# Substitutions in a minibinder against a phage tail protein

The target was a phage tail protein, or possibly one domain of it: MASVSILRSIANNTPYTLSIRNGESKSDLFSIGAQSAWNGCMNVPWIGKVSENYKAIELVMGAKAETTLWLFQDYWEPAHEDAVKYLFGTEMDYTGGTLEVPGNNRGGGNHNLIISLEGNRFTLKMM

The starting design was a minibinder of 63 residues: MTVDEAMRFVLETGRPGVNARLILDDDGEVRDVKVTSFDPALEAEVEAYLRLVLREIERAARR

This is the structural model for those sequences.
């Protein structure tokens, strides 16, 4: 049985303001200030094919769109694990080499996402 | 105001410790903003400022 992942918090441990837009839920539309956290309840959209790319959560870091992160829950890969995955890029692409969010990203249910800047690289951790 | 325009503005004028939620109308355009911060005075100040910016942008767009 597939289990939806629910983001209960997003911690922004970066010096940038983050903006969040959920392609599957238009009311999930907010920003998180630098060194701040959002607390709430946001379902991670399921994606299993390219035609569903529009569903992904878009997370933009800073005023320049150069650093855009896409979050989604992969319906197929790995099978039955309910993995939350990500891709950096100007567009979401389900077939574009997406990676699992490091940490406790599988199994569905409530999760907490941490976004950090290490040197000049953004890093993710799911709790 | 479109979602794209509003989000760009929010990113450009963002402040540490301040979160903003954008509220859409039935046409999918941004109509209002709600701001949260652990400092209530900062919360009120930033929210009022962003609402003013939204109204000014909407007024300019109607020309």
């Amino acid at each position: 049985m597939a289990s939806v992942s629910i983001l209960r918090s997003i911690a922004n441990n970066t010096p940038y303001t983050l903006s969040i837009r959920n392609g599957e839920s238009k009311s999930d539309l907010f920003s998180i200030g630098a060194q701040s956290a959002w607390n709430g309840c946001m379902n991670v959209p399921w994606i299993g094919k390219v035609s569903e790319n529009y569903k992904a959560i878009e997370l933009v870091m800073g005023a320049k769109a150069e650093t855009t992160l896409w979050l989604f829950q992969d319906y197929w890969e790995p099978a039955h694990e309910d993995a939350v995955k990500y891709l950096f890029g100007t567009e979401m692409d389900y077939t574009g080499g997406t990676l699992e969010v490091p940490g406790n990203n599988r199994g569905g249910g409530n999760h907490n996402l941490i976004i950090s800047l290490e040197g000049n690289r953004f890093t993710l951790k799911m709790m | 105001m479109t979602v794209d325009e509003a989000m760009r503005f929010v990113l450009e004028t963002g402040r540490p410790g301040v979160n903003a939620r954008l509220i859409l109308d039935d046409d999918g355009e941004v109509r209002d903003v709600k701001v949260t911060s652990f400092d209530p005075a900062l919360e009120a100040e930033v929210e009022a400022y962003l609402r003013l910016v939204l109204r000014e942008i909407e007024r300019a767009a109607r020309r």

The structures and outcomes described here are a model's predictions, plausible but never checked by experiment.

1. The mutant changing aspartate 4 to glutamate, in the binder's first helix, paralleled the starting design in predicted binding. Asp4 had formed a salt bridge with target Arg21, which the longer Glu4 only grazed, while binder Val10 gained a contact with target Ser31. Either the salt bridge mattered little or the new contact offset it. The starting design remained the running best.

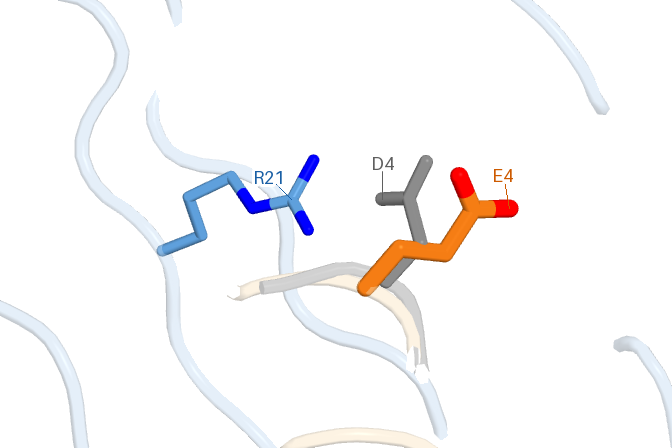
Aspartate 4 to glutamate is shown beside target Arg21, with the old side chain in gray, the new one in orange and target residues in blue. The close-ups each come from a single predicted structure, whose polar contacts are dashed; some don't hold up in repeat predictions, and the text doesn't count them.

2. With valine 3 changed to leucine in the same helix, the binder was predicted to bind far more loosely. Val3 had rested against target Arg21 and Leu29, and the mutant could not be placed reliably on the target. Both side chains are hydrophobic, so leucine's extra length or different branching was the likely difficulty.

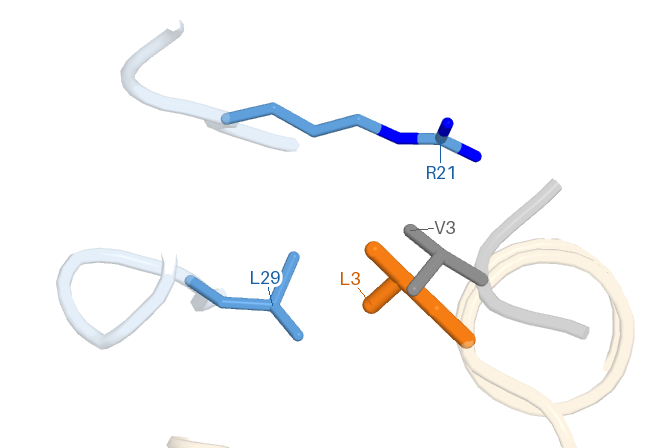
Valine 3 to leucine is shown with target Arg21 and Leu29.

3. Against the running best, glutamate 12 to valine, also in the first helix, likely won on binding. Old and new side chains alike only brushed target Ala63. Binder Val10 gained a contact with target Ser31, but it had also done so in the first mutant without a net benefit, so the contacts did not explain the gain. Val12 was carried forward.

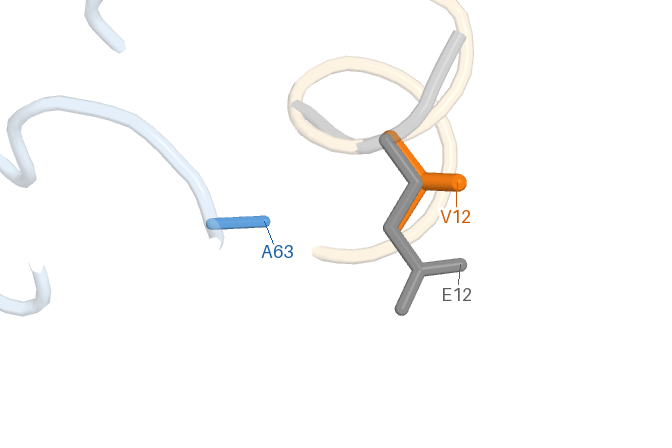
Glutamate 12 to valine is shown with target Ala63.

4. The mutant changing methionine 7 to arginine, in the first helix, outperformed the running best in predicted binding. Met7 had lain against target Ser19, Ile20 and Leu29. Arg7 lay along target Ser19, Arg21 and Leu29, formed a salt bridge with Glu58, and hydrogen-bonded to the Ser19 side chain and the backbones of Ser19 and Glu58. Arginine pairs a long hydrocarbon stem with a charged tip, so it could keep methionine's kind of packing while adding polar bonds. These apparently outweighed the nearby positive charge of target Arg21. Arg7 joined Val12 in the running best.

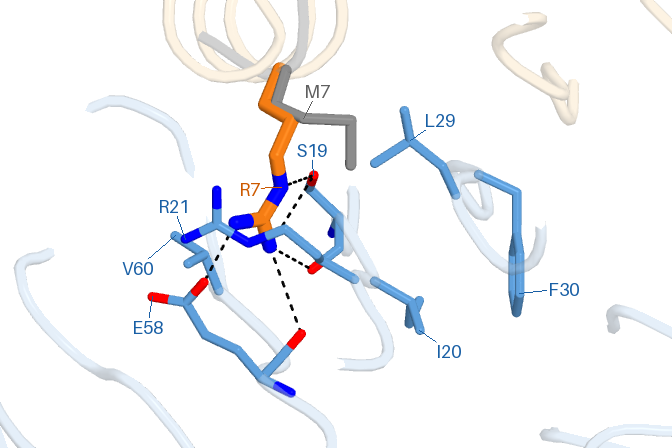
Methionine 7 to arginine is shown with target Ser19, Ile20, Arg21, Leu29, Phe30, Glu58 and Val60.

5. Changing leucine 11 to arginine, one helical turn further on, gave much looser predicted binding. Leu11 had covered target Thr17, Leu18, Ser19, Val60, Gly62 and Ala63, and with arginine the model found no dependable arrangement of the complex. This uncharged patch probably suited leucine's compact shape and offered no partner for a long, charged side chain.

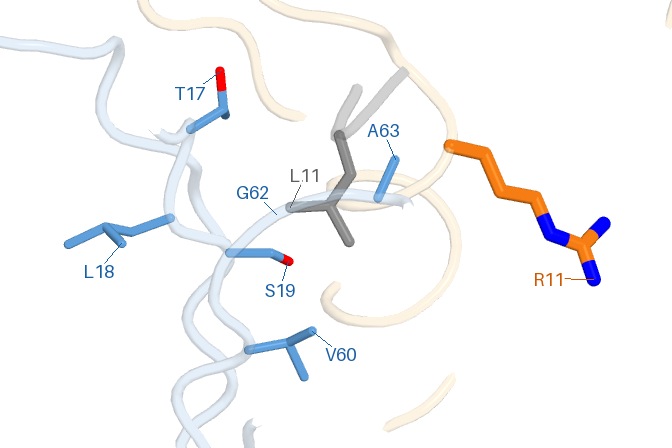
Leucine 11 to arginine is overlaid on the earlier design's pose, with target Thr17, Leu18, Ser19, Val60, Gly62 and Ala63.

6. Against the running best, leucine 22 to tryptophan, in the binder's first strand, likely lost heavily on binding. Leu22 had met target Leu29 through both backbone hydrogen bonding and side-chain packing. The mutant's position on the target was uncertain, perhaps because the bulky indole ring could not fit while the backbones stayed paired.

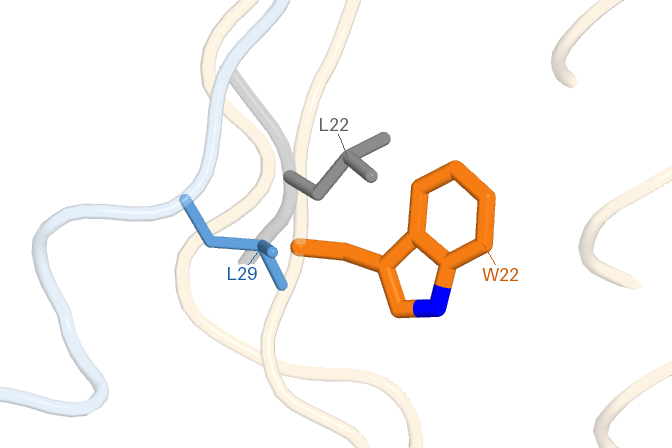
Leucine 22 to tryptophan is overlaid on the earlier design's pose, with target Leu29.

7. The mutant changing alanine 20 to valine, in that same strand, fell far short of the running best in predicted binding. The backbone of Ala20 had hydrogen-bonded to target Ser31, including its backbone. The mutant docked differently, and Val20 made no consistent contact with the target. Such close strand pairing may have left little room for more than alanine's methyl group.

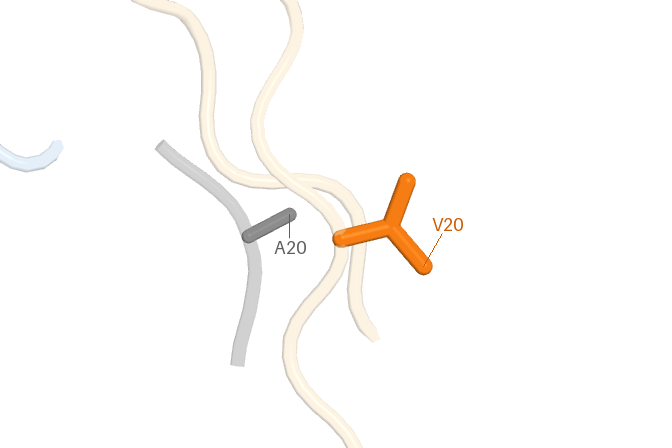
Alanine 20 to valine is shown with the old binder overlaid on the new pose, where no target residue is near enough to draw.

8. With the binder's arginine 21 changed to glutamine, in the first strand, predicted binding was far tighter. The arginine had made only glancing contact with target Leu29 and Phe30, whereas Gln21 hydrogen-bonded to the backbones of target Ser27 and Leu29. Binder Phe38, in a loop, also came to rest against target Asn39. Glutamine's shorter, neutral side chain can both donate and accept hydrogen bonds, which plausibly suited this exposed backbone. Gln21 was kept alongside Arg7 and Val12.

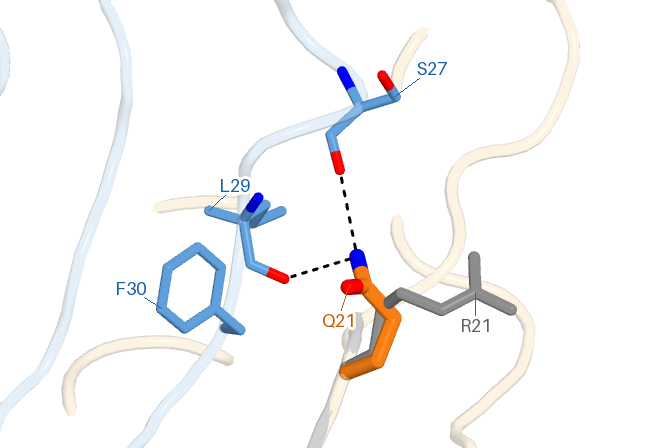
The binder's arginine 21 to glutamine substitution is shown with target Ser27, Leu29 and Phe30.

9. Against the new running best, alanine 20 to threonine likely lost on binding. Thr20 preserved alanine's backbone hydrogen bonds to target Ser31, but binder Phe38 lost its contact with target Asn39. Threonine is branched like valine and cost less here, yet its added bulk may still have shifted the binder enough to matter elsewhere.

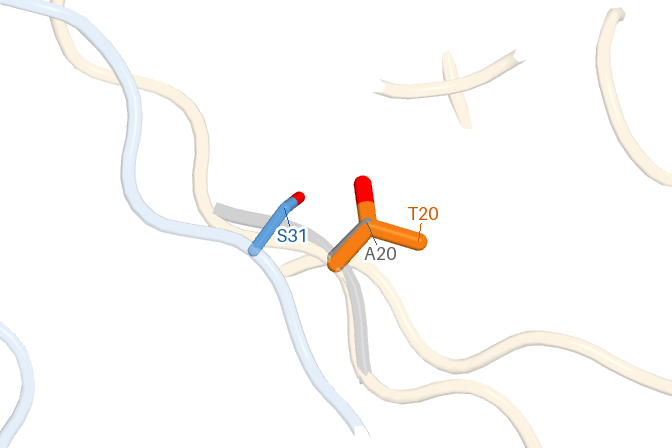
Alanine 20 to threonine is shown with target Ser31.

10. The mutant changing proline 16 to leucine, in the loop between the first helix and strand, greatly underperformed the running best in predicted binding. Pro16 had sat against target Ala34, and the mutant had no well-defined placement. Proline's ring restricts the backbone, so it may have held the neighboring binder residues Gly17 and Val18 in position to hydrogen-bond with target Ala34 and Gly33.

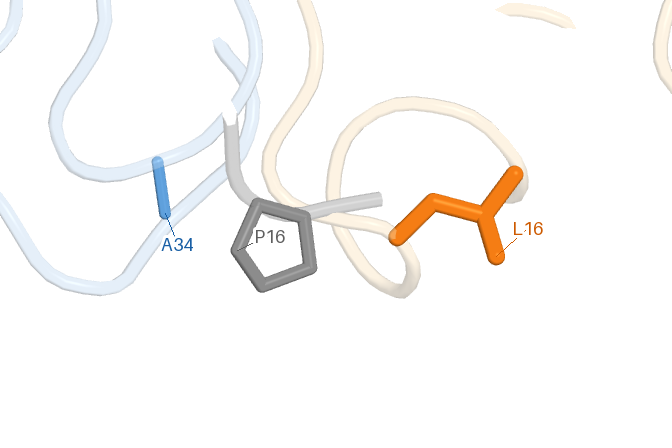
Proline 16 to leucine is overlaid on the earlier design's pose, with target Ala34.

11. Changing alanine 20 to methionine was expected to loosen binding greatly. Where Ala20 had paired with target Ser31, the model could no longer settle on a complex. Methionine is flexible and unbranched, so branching alone could not account for the losses at this position. Size was the simpler inference, since valine, threonine and methionine all exceed alanine.

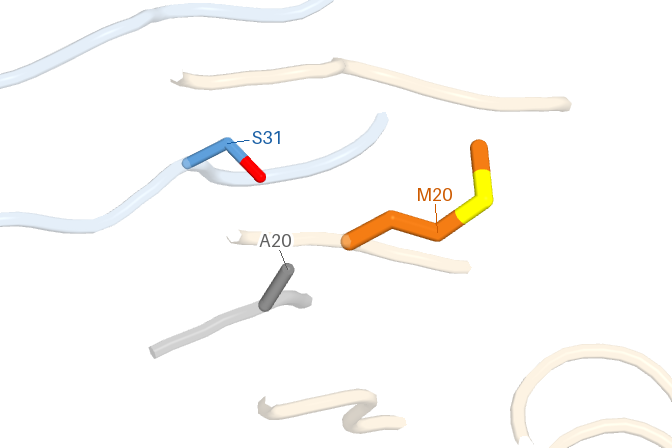
Alanine 20 to methionine is overlaid on the earlier design's pose, with target Ser31.

12. Against the running best, arginine 7 to histidine likely lost on binding by a wide margin. Arg7 had supplied the salt bridge to target Glu58 and hydrogen bonds to Ser19 and Glu58, and no trustworthy complex emerged without it. Histidine is shorter and mostly neutral, so it probably reproduced neither arginine's polar bonds nor the extended packing that methionine had also offered.

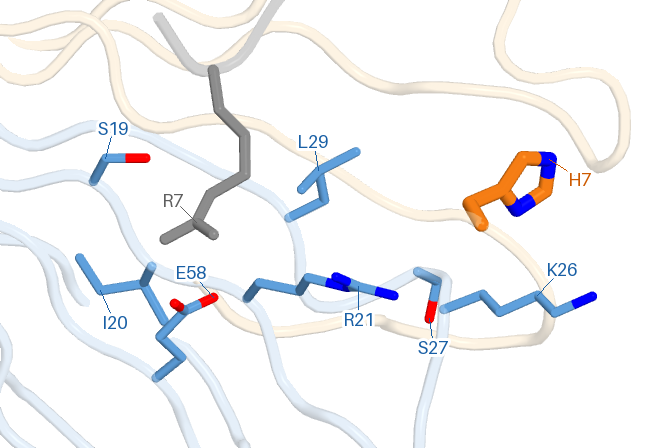
Arginine 7 to histidine is overlaid on the earlier design's pose, with target Ser19, Ile20, Arg21, Lys26, Ser27, Leu29 and Glu58.

13. The mutant changing asparagine 19 to serine, in the first strand, trailed far behind the running best in predicted binding. Asn19 had touched target Ile32 and hydrogen-bonded to Ser36 and the backbones of Gly33 and Ala37. The mutant could not be positioned with any certainty. Serine is polar too, but its short hydroxyl side chain presumably could not span the partners that the amide had reached.

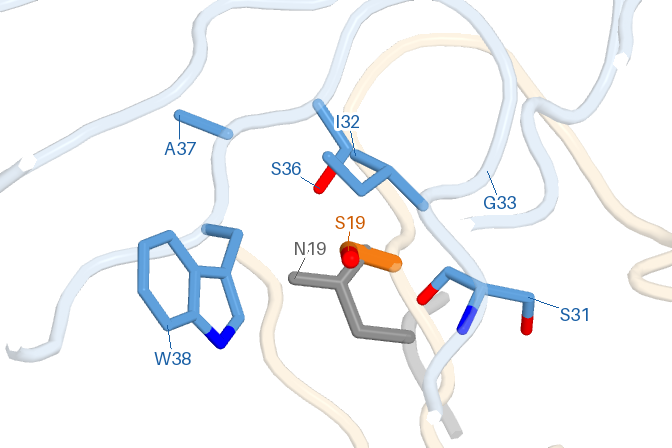
Asparagine 19 to serine is overlaid on the earlier design's pose, with target Ser31, Ile32, Gly33, Ser36, Ala37 and Trp38.

14. With leucine 22 changed to isoleucine, the binder was predicted to hold the target much more loosely. Leu22 had paired with and leaned against target Leu29, and the mutant's docking was unresolved. Isoleucine matches leucine in size but branches closer to the backbone. Taken with the tryptophan result, this suggested that the position depended on leucine's particular shape.

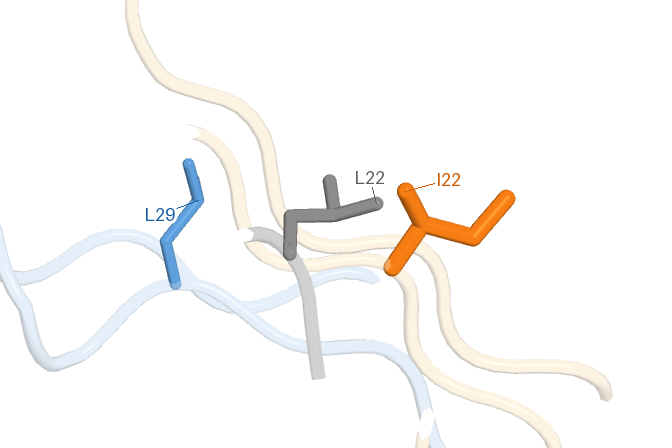
Leucine 22 to isoleucine is overlaid on the earlier design's pose, with target Leu29.

15. Against the running best, leucine 11 to methionine likely lost badly on binding. Leu11 had by then been resting on target Thr17, Ser19 and Val60, and the mutant yielded no credible bound arrangement. Because methionine is uncharged, charge was probably not the whole reason for the earlier loss with arginine. Both replacements lacked leucine's compact, forked end.

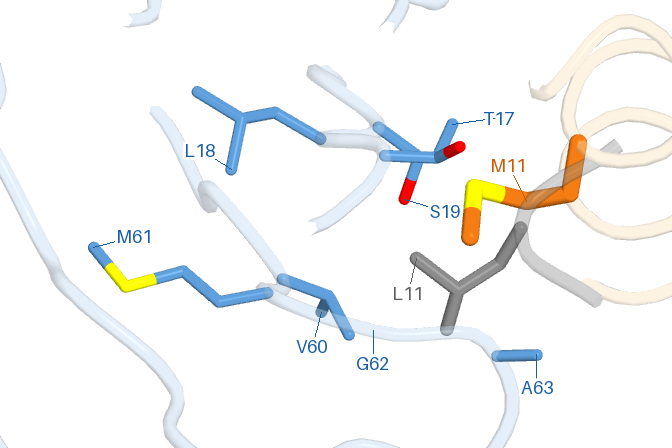
Leucine 11 to methionine is shown with target Thr17, Leu18, Ser19, Val60, Met61, Gly62 and Ala63.

16. The mutant changing proline 16 to aspartate fell well below the running best in predicted binding. In place of a complex with Pro16 against target Ala34, the model gave no reliable placement. Hydrophobic leucine and charged aspartate had both fared poorly, pointing to the loss of proline's ring as the likely common cause.

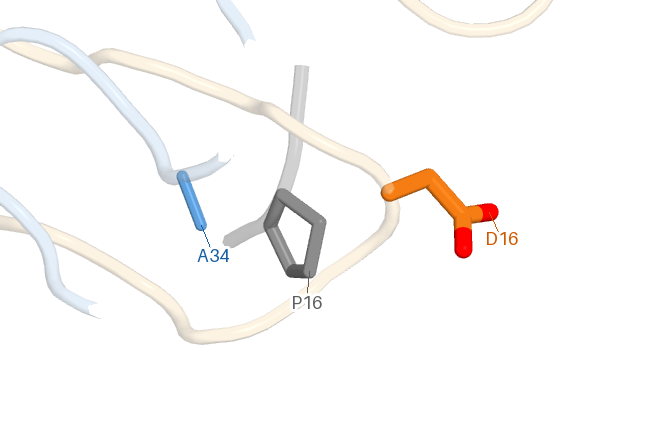
Proline 16 to aspartate is overlaid on the earlier design's pose, with target Ala34.

The best design overall combined methionine 7 to arginine, glutamate 12 to valine and arginine 21 to glutamine. It was predicted to bind far better than the starting design, and its interface was modelled with confidence.

Its sequence was: MTVDEARRFVLVTGRPGVNAQLILDDDGEVRDVKVTSFDPALEAEVEAYLRLVLREIERAARR

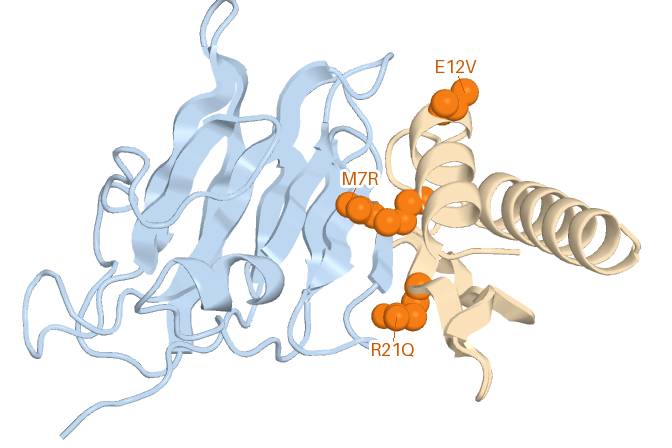
The whole final complex is shown with the target in pale blue, the binder in pale orange and the side chains that differ from the start as orange spheres.

The predictions favored a binder whose loop and first strand followed the target from Ala34 to Leu29, with backbone hydrogen bonds from binder Gly17, Val18, Ala20 and Leu22. Along this stretch they favored rigid proline at binder position 16, small alanine at 20, and leucine at 22 against target Leu29. Amides suited the polar sites, with binder Asn19 reaching target Gly33, Ser36 and Ala37, and binder Gln21 reaching the backbone of target Ser27 and Leu29.

On the binder's helix, the predictions favored a long, positive arginine at 7 for target Glu58 and Ser19, valine at 3 beside target Leu29, and leucine at 11 over target Thr17, Ser19 and Val60. Valine was preferred to glutamate at 12 for unclear reasons, while aspartate and glutamate served about equally at 4. Binder Val10, Leu24 and Phe38 added packing but were never varied.

The changes to avoid, according to the model, were enlarging binder position 20, shortening the polar side chains at 7 and 19, removing Pro16, and reshaping the hydrophobic side chains at 3, 11 and 22, where even conservative substitutions brought large predicted losses.